Nanobody design against UPF0125 protein DKW60_10090

The target is the bacterial UPF0125 protein DKW60_10090.

Target sequence: METLDNNTTTSVTPEIGVELVYALPEHQTLLSFMVPQGTTVEQAISLSGIQEHYPELDLSTLKTGLFGKVAPRTQVLREKDRIELYRPLLADPKEVRKQRAEAGKKMKKGGAS

Starting nanobody, numbered sequentially rather than by an antibody scheme: EVQLVESGGGLVQPGRSLTLSCAASGFTFGISVMGWYRQAPGKQRELVAAIGSYGTAYADSVKGRFTISRDNAKNSIYLQMNSLRPEDTALYYCAKKVYDREDPYGYSGKYYWGQGTQVTVSS

In silico complex, binder last:
């Protein structure tokens, strides 16, 4: 006998239950939701509702994982998979140098854009 | 207040096509998660297709036949249903995933639902 909440699909269901977590230093957002069988990591992120929690976040560029390991966005999910979104890394050395150069230009030129 | 108004249902013969529309209001449309669900008599409501800010997903039973789309300028989603079969007969609901800012973990397992539009596929 399956354990059900009152609003979930039962038995020969083509849907799976998955979780998505996005962690910040001071709190984390954990979502639990249903997606069709065959859904990829990429699709599930879009369907999770996380965008409404973080309207300014570019979901398409975040690094992703499953159970603490980096996973490709094309990976097909299984029942009870937990998708992990990692906040953007600062530290590509090339990008850090670029950001420092742009910051230096603003300081030297009084905030010219 | 969220409002979802479905239209486009009807009686069609097997193999024909139908387009469902859902006009939405009362929320930020372009970043919302929306979808189409259906419920046949005596069955549980099931996901047909979902659309997020940039991606879509489909139930296996409709892949290749149905296409969900979004028109942000008209605040509407659509379901193009091709190659309809008798087993597609159901009440089709437009749904919008609820964002619940008061949930301490941001969880939202709830949906706003429209009234539904009937699709009947029969000779």
């Amino acid at each position: 006998m399956e354990t059900l909440d009152n609003n979930t699909t039962t038995s020969v269901t083509p849907e799976i239950g998955v979780e998505l977590v996005y962690a910040l230093p001071e709190h984390q957002t954990l979502l639990s939701f249903m997606v069709p069988q065959g859904t990829t990591v990429e699709q599930a992120i879009s369907l999770s509702g996380i965008q409404e929690h973080y309207p300014e976040l570019d979901l398409s560029t975040l690094k992703t994982g499953l159970f603490g390991k980096v996973a490709p966005r094309t990976q097909v999910l299984r029942e009870k998979d937990r998708i992990e979104l990692y906040r953007p890394l600062l530290a590509d050395p090339k990008e850090v140098r670029k950001q420092r150069a742009e910051a230096g230009k603003k300081m030297k030129k009084g905030g010219a854009s | 207040e969220v409002q979802l108004v479905e239209s486009g249902g009807g009686l069609v013969q097997p193999g024909r096509s139908l387009t469902l529309s859902c006009a939405a209001s009362g929320f930020t449309f372009g970043i919302s998660v929306m979808g189409w669900y259906r419920q046949a008599p005596g069955k549980q409501r099931e996901l047909v297709a979902a659309i997020g800010s940039y991606g879509t997903a489909y139930a296996d039973s409709v892949k290749g036949r149905f296409t969900i789309s979004r028109d942000n300028a008209k605040n509407s989603i659509y379901l193009q249903m091709n190659s309809l079969r008798p087993e597609d007969t159901a009440l089709y609901y437009c749904a919008k995933k609820v964002y619940d800012r008061e949930d301490p973990y941001g969880y939202s397992g709830k949906y706003y639902w429209g009234q539904g539009t009937q699709v009947t596929v029969s000779s």

Every structure and every effect on binding described here is a computed prediction, not a measurement.

Round 1 makes Ile31Thr/Lys97Glu/Asp103Gly/Pro104Asp in the starting nanobody, the first template. In CDR1, Ile31 rests against target Gln51, Glu52 and Pro55. In CDR3, Lys97 hydrogen-bonds to the backbone of target Leu47, Asp103 has no stable partner, and Pro104 grazes target Gln28. Predicted affinity is much lower, and the variant cannot be placed reliably. Glutamate cannot donate lysine's hydrogen bond and threonine offers less nonpolar surface, so either may contribute.

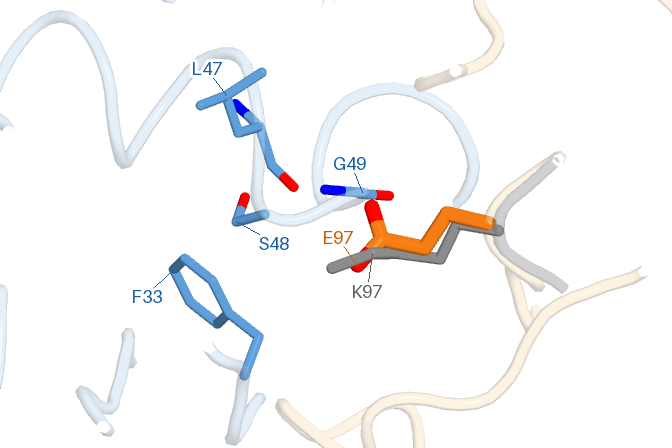
Lys97Glu overlaid on the template pose near target Phe33, Leu47, Ser48 and Gly49, with the old side chain gray, the new one orange and target residues blue. These views use one predicted model apiece and draw its polar contacts as dashes; some don't hold up in repeat predictions, and the text doesn't count them.

Round 2 tries Val33Glu in CDR1, where the valine lies against target Leu47. The result is a much lower predicted affinity, with no trustworthy model of the complex. Burying a carboxylate against leucine probably costs hydration without supplying a polar partner.

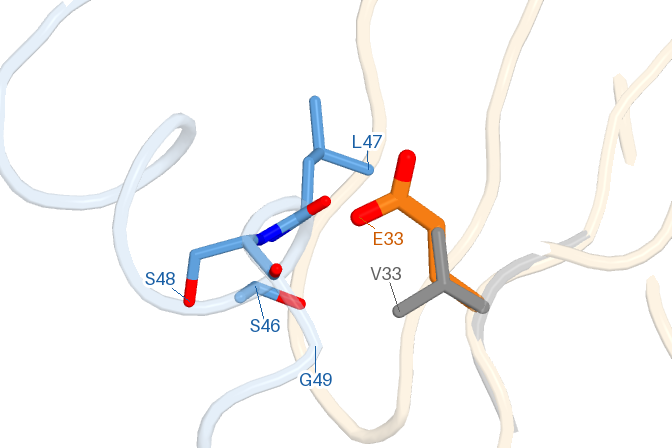
Val33Glu overlaid on the template pose beside target Ser46, Leu47, Ser48 and Gly49.

Round 3 combines Ser32His/Lys96Asn/Lys97Asn/Tyr105Phe. Binder Ser32 in CDR1 brushes target Glu52, with which Lys96 in CDR3 forms a salt bridge. Lys97 bonds to the backbone of target Leu47, and the main chain of Tyr105 pairs with that of target Leu30. Predicted affinity falls far below the template's, and no dependable pose emerges. Losing both lysines is a plausible cause, since asparagine is shorter and uncharged, but the replacements are not tested separately.

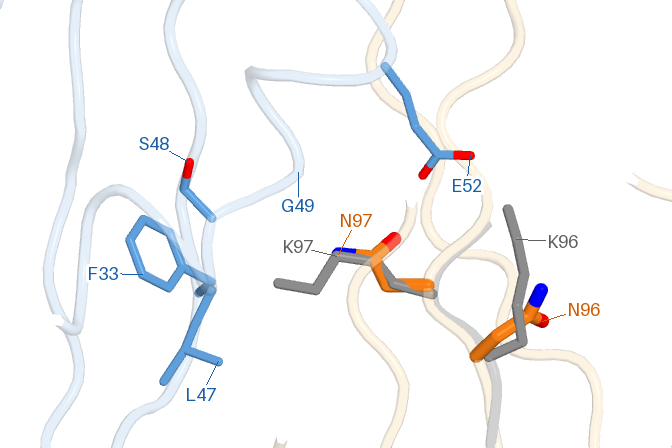
Lys97Asn and Lys96Asn overlaid on the template pose near target Phe33, Leu47 and Glu52.

Round 4 makes Gly55Ala in CDR2, where the glycine backbone hydrogen-bonds to target Ser46. Predicted affinity is higher, and this variant becomes the template. The pose shifts, with Ala55 keeping the hydrogen bond and now also leaning on target Gln43. The methyl group probably adds useful packing against this target helix.

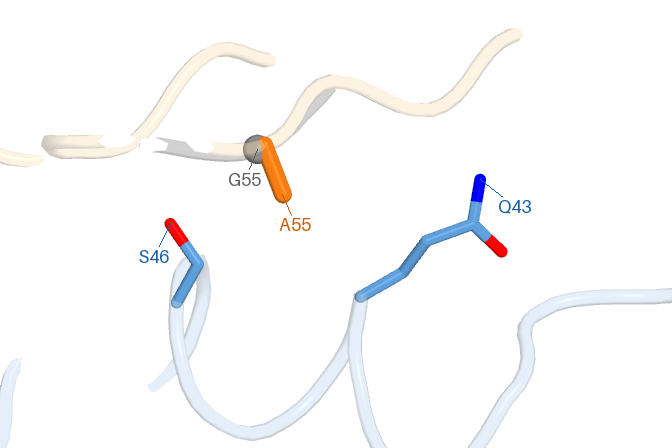
Gly55Ala beside target Gln43 and Ser46.

Round 5 tests Tyr58Met at a CDR2 position that only skims target Pro36. Predicted affinity comes out much lower, and the binding arrangement is uncertain. Such a slight contact does not explain the loss, although the ring may support the nanobody's own structure.

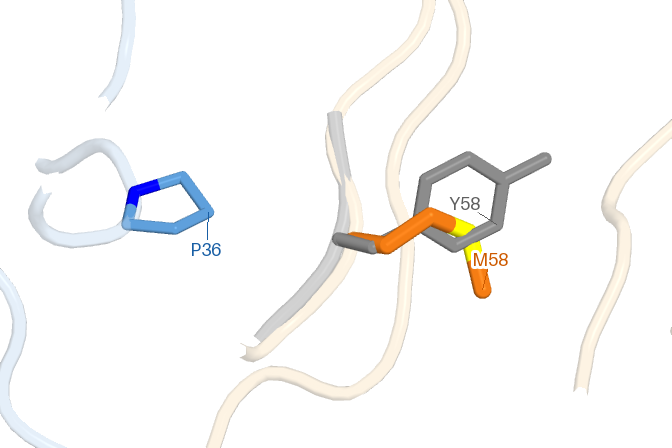
Tyr58Met overlaid on the template pose near target Pro36.

Round 6 introduces Ile51Tyr/Pro104Ala/Tyr105Thr/Tyr107Leu. Ile51 in CDR2 grazes target Leu47. In CDR3, Pro104 lightly touches target Leu30 and Leu31, Tyr105 brushes target Leu30 and Ser32, and Tyr107 sits against target Ser32. The variant has lower predicted affinity and is set aside.

Tyr51, Ala104 and Thr105 remain marginal contacts, while Leu107 has no lasting partner. Binder Ala50 loses its packing with target Leu47, although binder Ser32 gains a hydrogen bond to target Glu52 and binder Ser53 gains contacts with target Ser46 and Gln51. The lost packing may outweigh these additions.

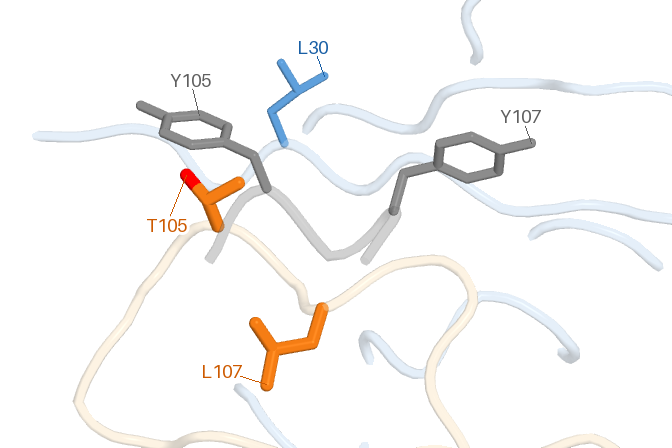
Tyr107Leu and Tyr105Thr near target Leu30, with the template overlaid on the variant's pose.

Round 7 makes Tyr105Asp, replacing the CDR3 ring that brushes target Leu30 and Ser32. Predicted affinity is about the same, so the template stays. Asp105 makes only glancing contact with target Leu30, Leu31 and Ser32, suggesting that this side chain matters little in the current pose.

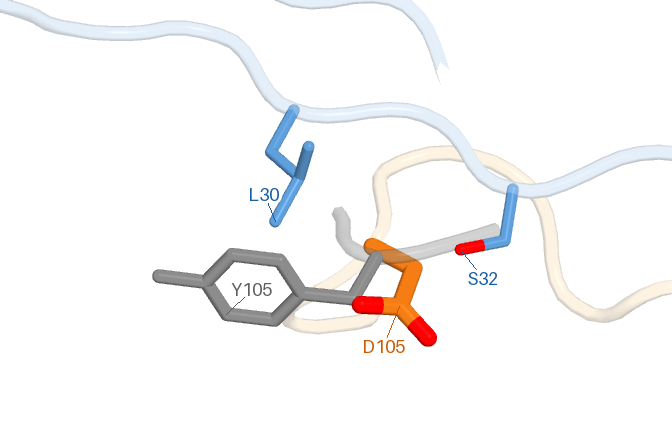
Tyr105Asp beside target Leu30 and Ser32.

Round 8 changes the neighbor with Pro104Tyr; the proline just reaches target Leu30 and Leu31. There is no appreciable change in predicted affinity, and proline is retained. Tyr104 lies against target His27 and forms a main-chain hydrogen bond with target Leu30. The contacts do not explain why these additions bring no benefit.

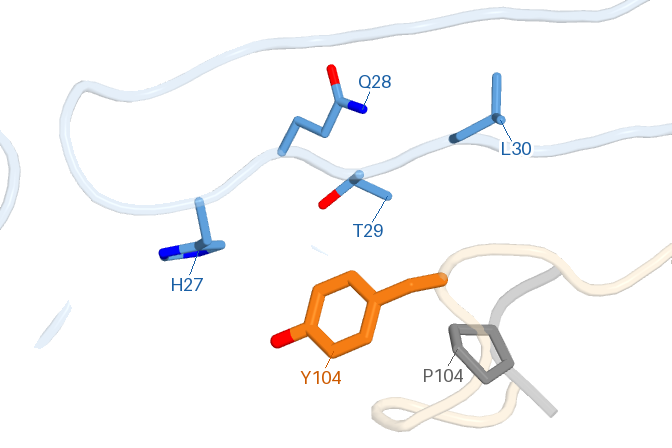
Pro104Tyr near target His27, Gln28, Thr29 and Leu30, with the template overlaid on the variant's pose.

Round 9 tries Gly52Ala in CDR2, where the glycine makes faint contact with target Ser46 and Leu47. Much lower predicted affinity follows, without a reliable pose. There may be too little room for even a methyl group, or the loop may need a backbone shape that favors glycine.

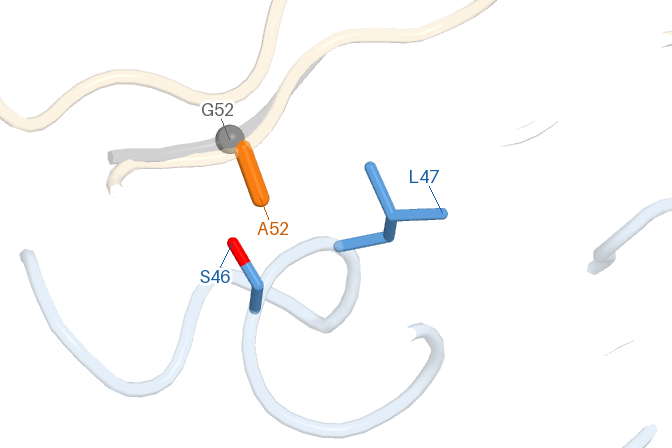
Gly52Ala overlaid on the template pose beside target Ser46 and Leu47.

Round 10 makes Thr56Ser at a CDR2 residue whose backbone hydrogen-bonds to target Gln43. Predicted affinity is essentially unchanged, and the template keeps threonine. Ser56 makes the same bond, which presumably has no need of threonine's methyl group.

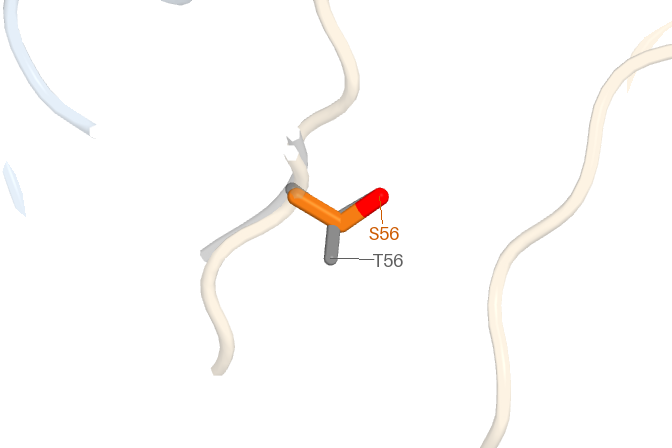
Thr56Ser, with no target residue close enough to be drawn.

Round 11 alters CDR3 with Tyr99Arg/Gly106His/Gly109Ala/Tyr112Glu. Tyr99 rests against target Leu31 and His53 and hydrogen-bonds to the latter. Gly106 grazes target Leu30, while Gly109 and Tyr112 have no consistent target contact. Predicted affinity is higher, and all four replacements enter the template.

The pose shifts, and Arg99 now lies against target Glu52 in a salt bridge. His106 packs against target Leu30 and hydrogen-bonds to target Ser32. Ala109 pairs its backbone with that of target Ser32 and contacts target Phe33, whereas Glu112 remains without a partner. Among unchanged binder residues, Tyr105 gains packing with target His27, and Tyr107 gains packing with target Thr29 and a main-chain bond to target Leu30. CDR3 appears to fit better along the target strand, though no single replacement can be credited.

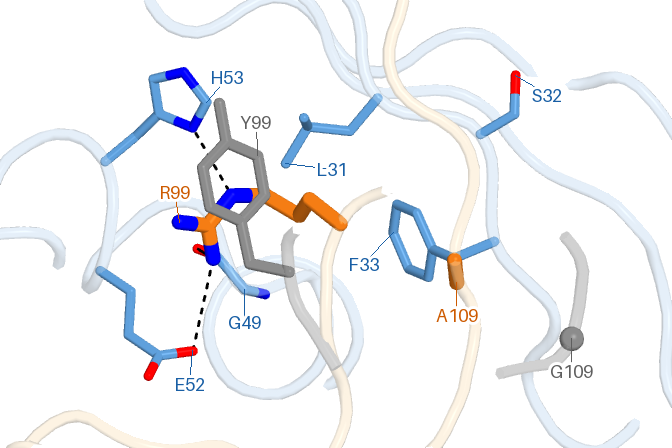
Tyr99Arg and Gly109Ala near target Leu31, Ser32, Phe33, Glu52 and His53.

Round 12 tests Ser32Lys in the binder's CDR1, where serine lightly touches target Glu52. This lowers predicted affinity and is not kept. Lys32 packs against target Glu52 and forms a salt bridge with it, and binder Ser53 gains contacts with target Ser46 and Gln51. However, binder Lys96 loses its own bridge to that glutamate, and binder Ile31 loses its packing with target Pro55. The new lysine probably competes for a charge already served by binder Lys96 and Arg99.

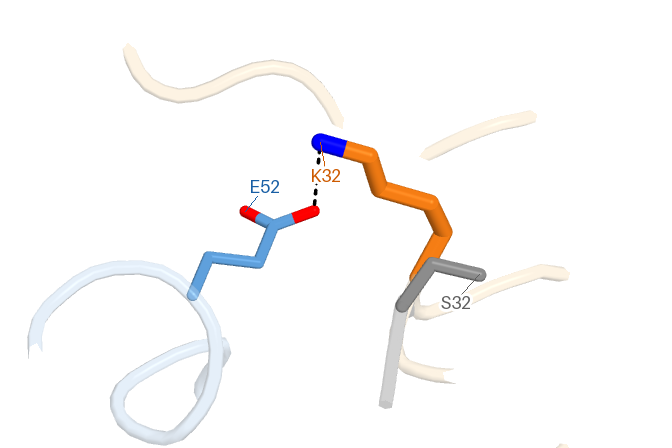
Binder Ser32Lys beside target Glu52.

Round 13 combines Ala50Trp/Gly52Val/Arg99Tyr/Tyr107Ser. In CDR2, Ala50 sits against target Leu47 and Gly52 skims target Ser46 and Leu47. In CDR3, Arg99 bridges to target Glu52, while Tyr107 contacts target Thr29, Leu31 and His53 and pairs its backbone with target Leu30 and Ser32. Predicted affinity is far lower, and the complex cannot be modelled with confidence. Crowding near the helix is a likely contributor, consistent with Gly52Ala, but the lost charge and aromatic packing could also matter.

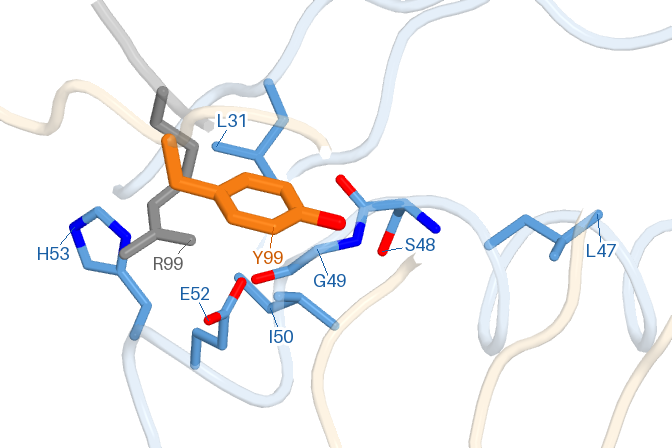
Arg99Tyr overlaid on the template pose near target Leu31, Ser48, Glu52 and His53.

Round 14 makes Gly52His/Tyr58Val/Arg99Tyr/His106Ile. Gly52 faintly touches target Ser46 and Leu47, and Tyr58 grazes target Pro36. Arg99 pairs with target Glu52, and His106 contacts target Leu30 and Ser32. The variant shows much lower predicted affinity.

His52 packs against and hydrogen-bonds to target Ser46 and Gln51, but binder Ser53 and Ala55 lose their backbone bonds to target Ser46, and binder Tyr54 loses a hydrogen bond to target Glu42. Val58 has no steady partner. Tyr99 contacts target Leu31 and Ser48 in place of the salt bridge, and Ile106 stays against target Leu30 without the bond to target Ser32. His52 may displace CDR2 from its usual seat, with the CDR3 losses adding to the cost.

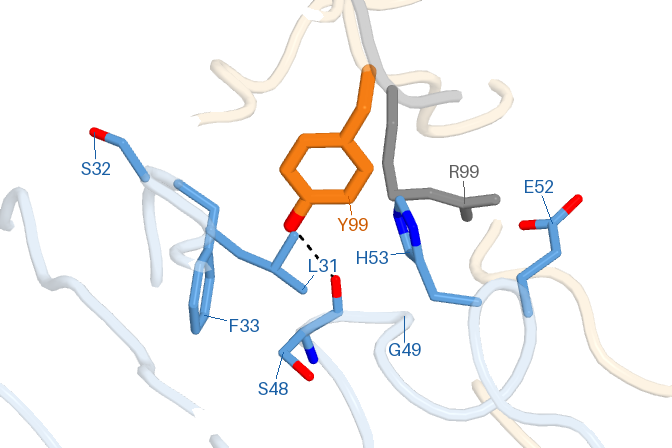
Arg99Tyr near target Leu31, Ser48, Glu52 and His53.

Round 15 applies Ala55Gly/Arg99Tyr/His106Gly/Ala109Gly, restoring four starting residues. Ala55 contacts target Gln43 and Ser46, Arg99 bridges to target Glu52, and His106 and Ala109 together engage target Leu30, Ser32 and Phe33. Predicted affinity is much lower than the template's.

Gly55 keeps only its backbone bond, Tyr99 returns to target Leu31 and His53, and Gly106 and Gly109 lose stable contact. Binder Tyr105 and Tyr107 give up packing with target His27, Thr29 and His53, although binder Ser53 picks up target Gln51. The reverted positions appear to matter as a group, and the remaining Glu112 does not sustain the gain alone.

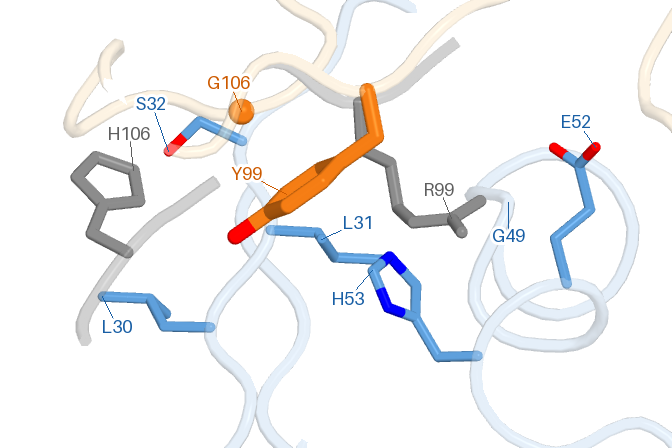
Arg99Tyr and His106Gly near target Leu30, Leu31, Ser32, Glu52 and His53.

Round 16 tries Gly52Tyr at the CDR2 glycine that skims target Ser46 and Leu47. Predicted affinity is much lower, and no credible pose is found. As with alanine, the likely problem is limited space or a backbone that accommodates side chains poorly.

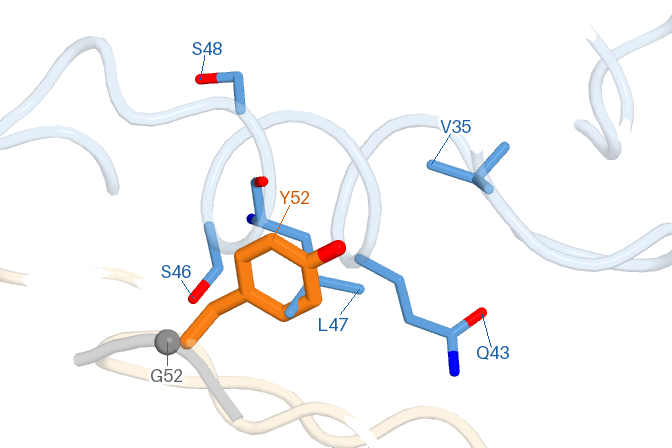
Gly52Tyr overlaid on the template pose near target Val35, Gln43, Ser46, Leu47 and Ser48.

The best design is the round 11 template, carrying Gly55Ala/Tyr99Arg/Gly106His/Gly109Ala/Tyr112Glu. Its predicted affinity is much higher than the starting nanobody's, and its interface is modelled with confidence.

Final sequence: EVQLVESGGGLVQPGRSLTLSCAASGFTFGISVMGWYRQAPGKQRELVAAIGSYATAYADSVKGRFTISRDNAKNSIYLQMNSLRPEDTALYYCAKKVRDREDPYHYSAKYEWGQGTQVTVSS

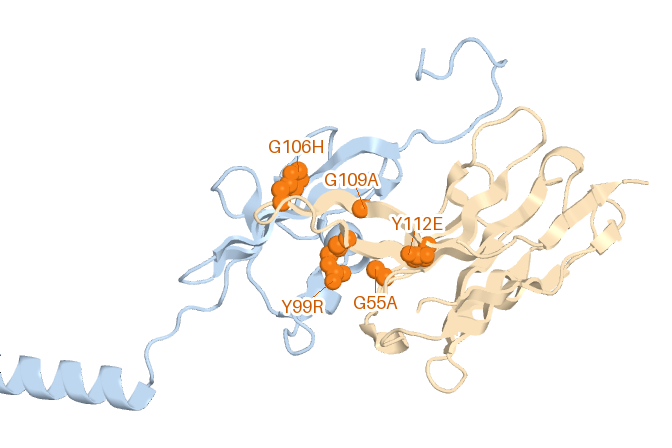
The whole final complex, with the target pale blue, the binder pale orange and side chains that differ from the start as orange spheres.

The predictions favor a binder that holds both the target helix around Ser46 and Leu47 and the target strand from His27 to Phe33. At the helix, they favor small nonpolar side chains, with binder Val33 and Ala50 against target Leu47 and binder Ala55 against target Gln43. The backbone of binder residues 53 to 56 supplies hydrogen bonds, as do the side chains of Tyr54 and Lys97. Binder Ile31 covers target Gln51, Glu52 and Pro55, while the binder's Ala57 and framework Leu47 meet target Pro36.

Along the strand, the favored CDR3 combines a hydrogen-bonding His106, an aromatic Tyr107 and a small Ala109, with the latter two pairing to the target backbone. Positive side chains at binder positions 96 and 99 engage target Glu52. The evidence for these CDR3 choices comes from grouped replacements. Binder positions 56, 104 and 105 each tolerate the single replacement tried on the round 4 template.

The predictions argue against a negative charge at binder position 33, an extra lysine at 32, and giving up Tyr58 despite its slight contact. Most consistently, they favor keeping binder Gly52, since every variant with a side chain there has much lower predicted affinity.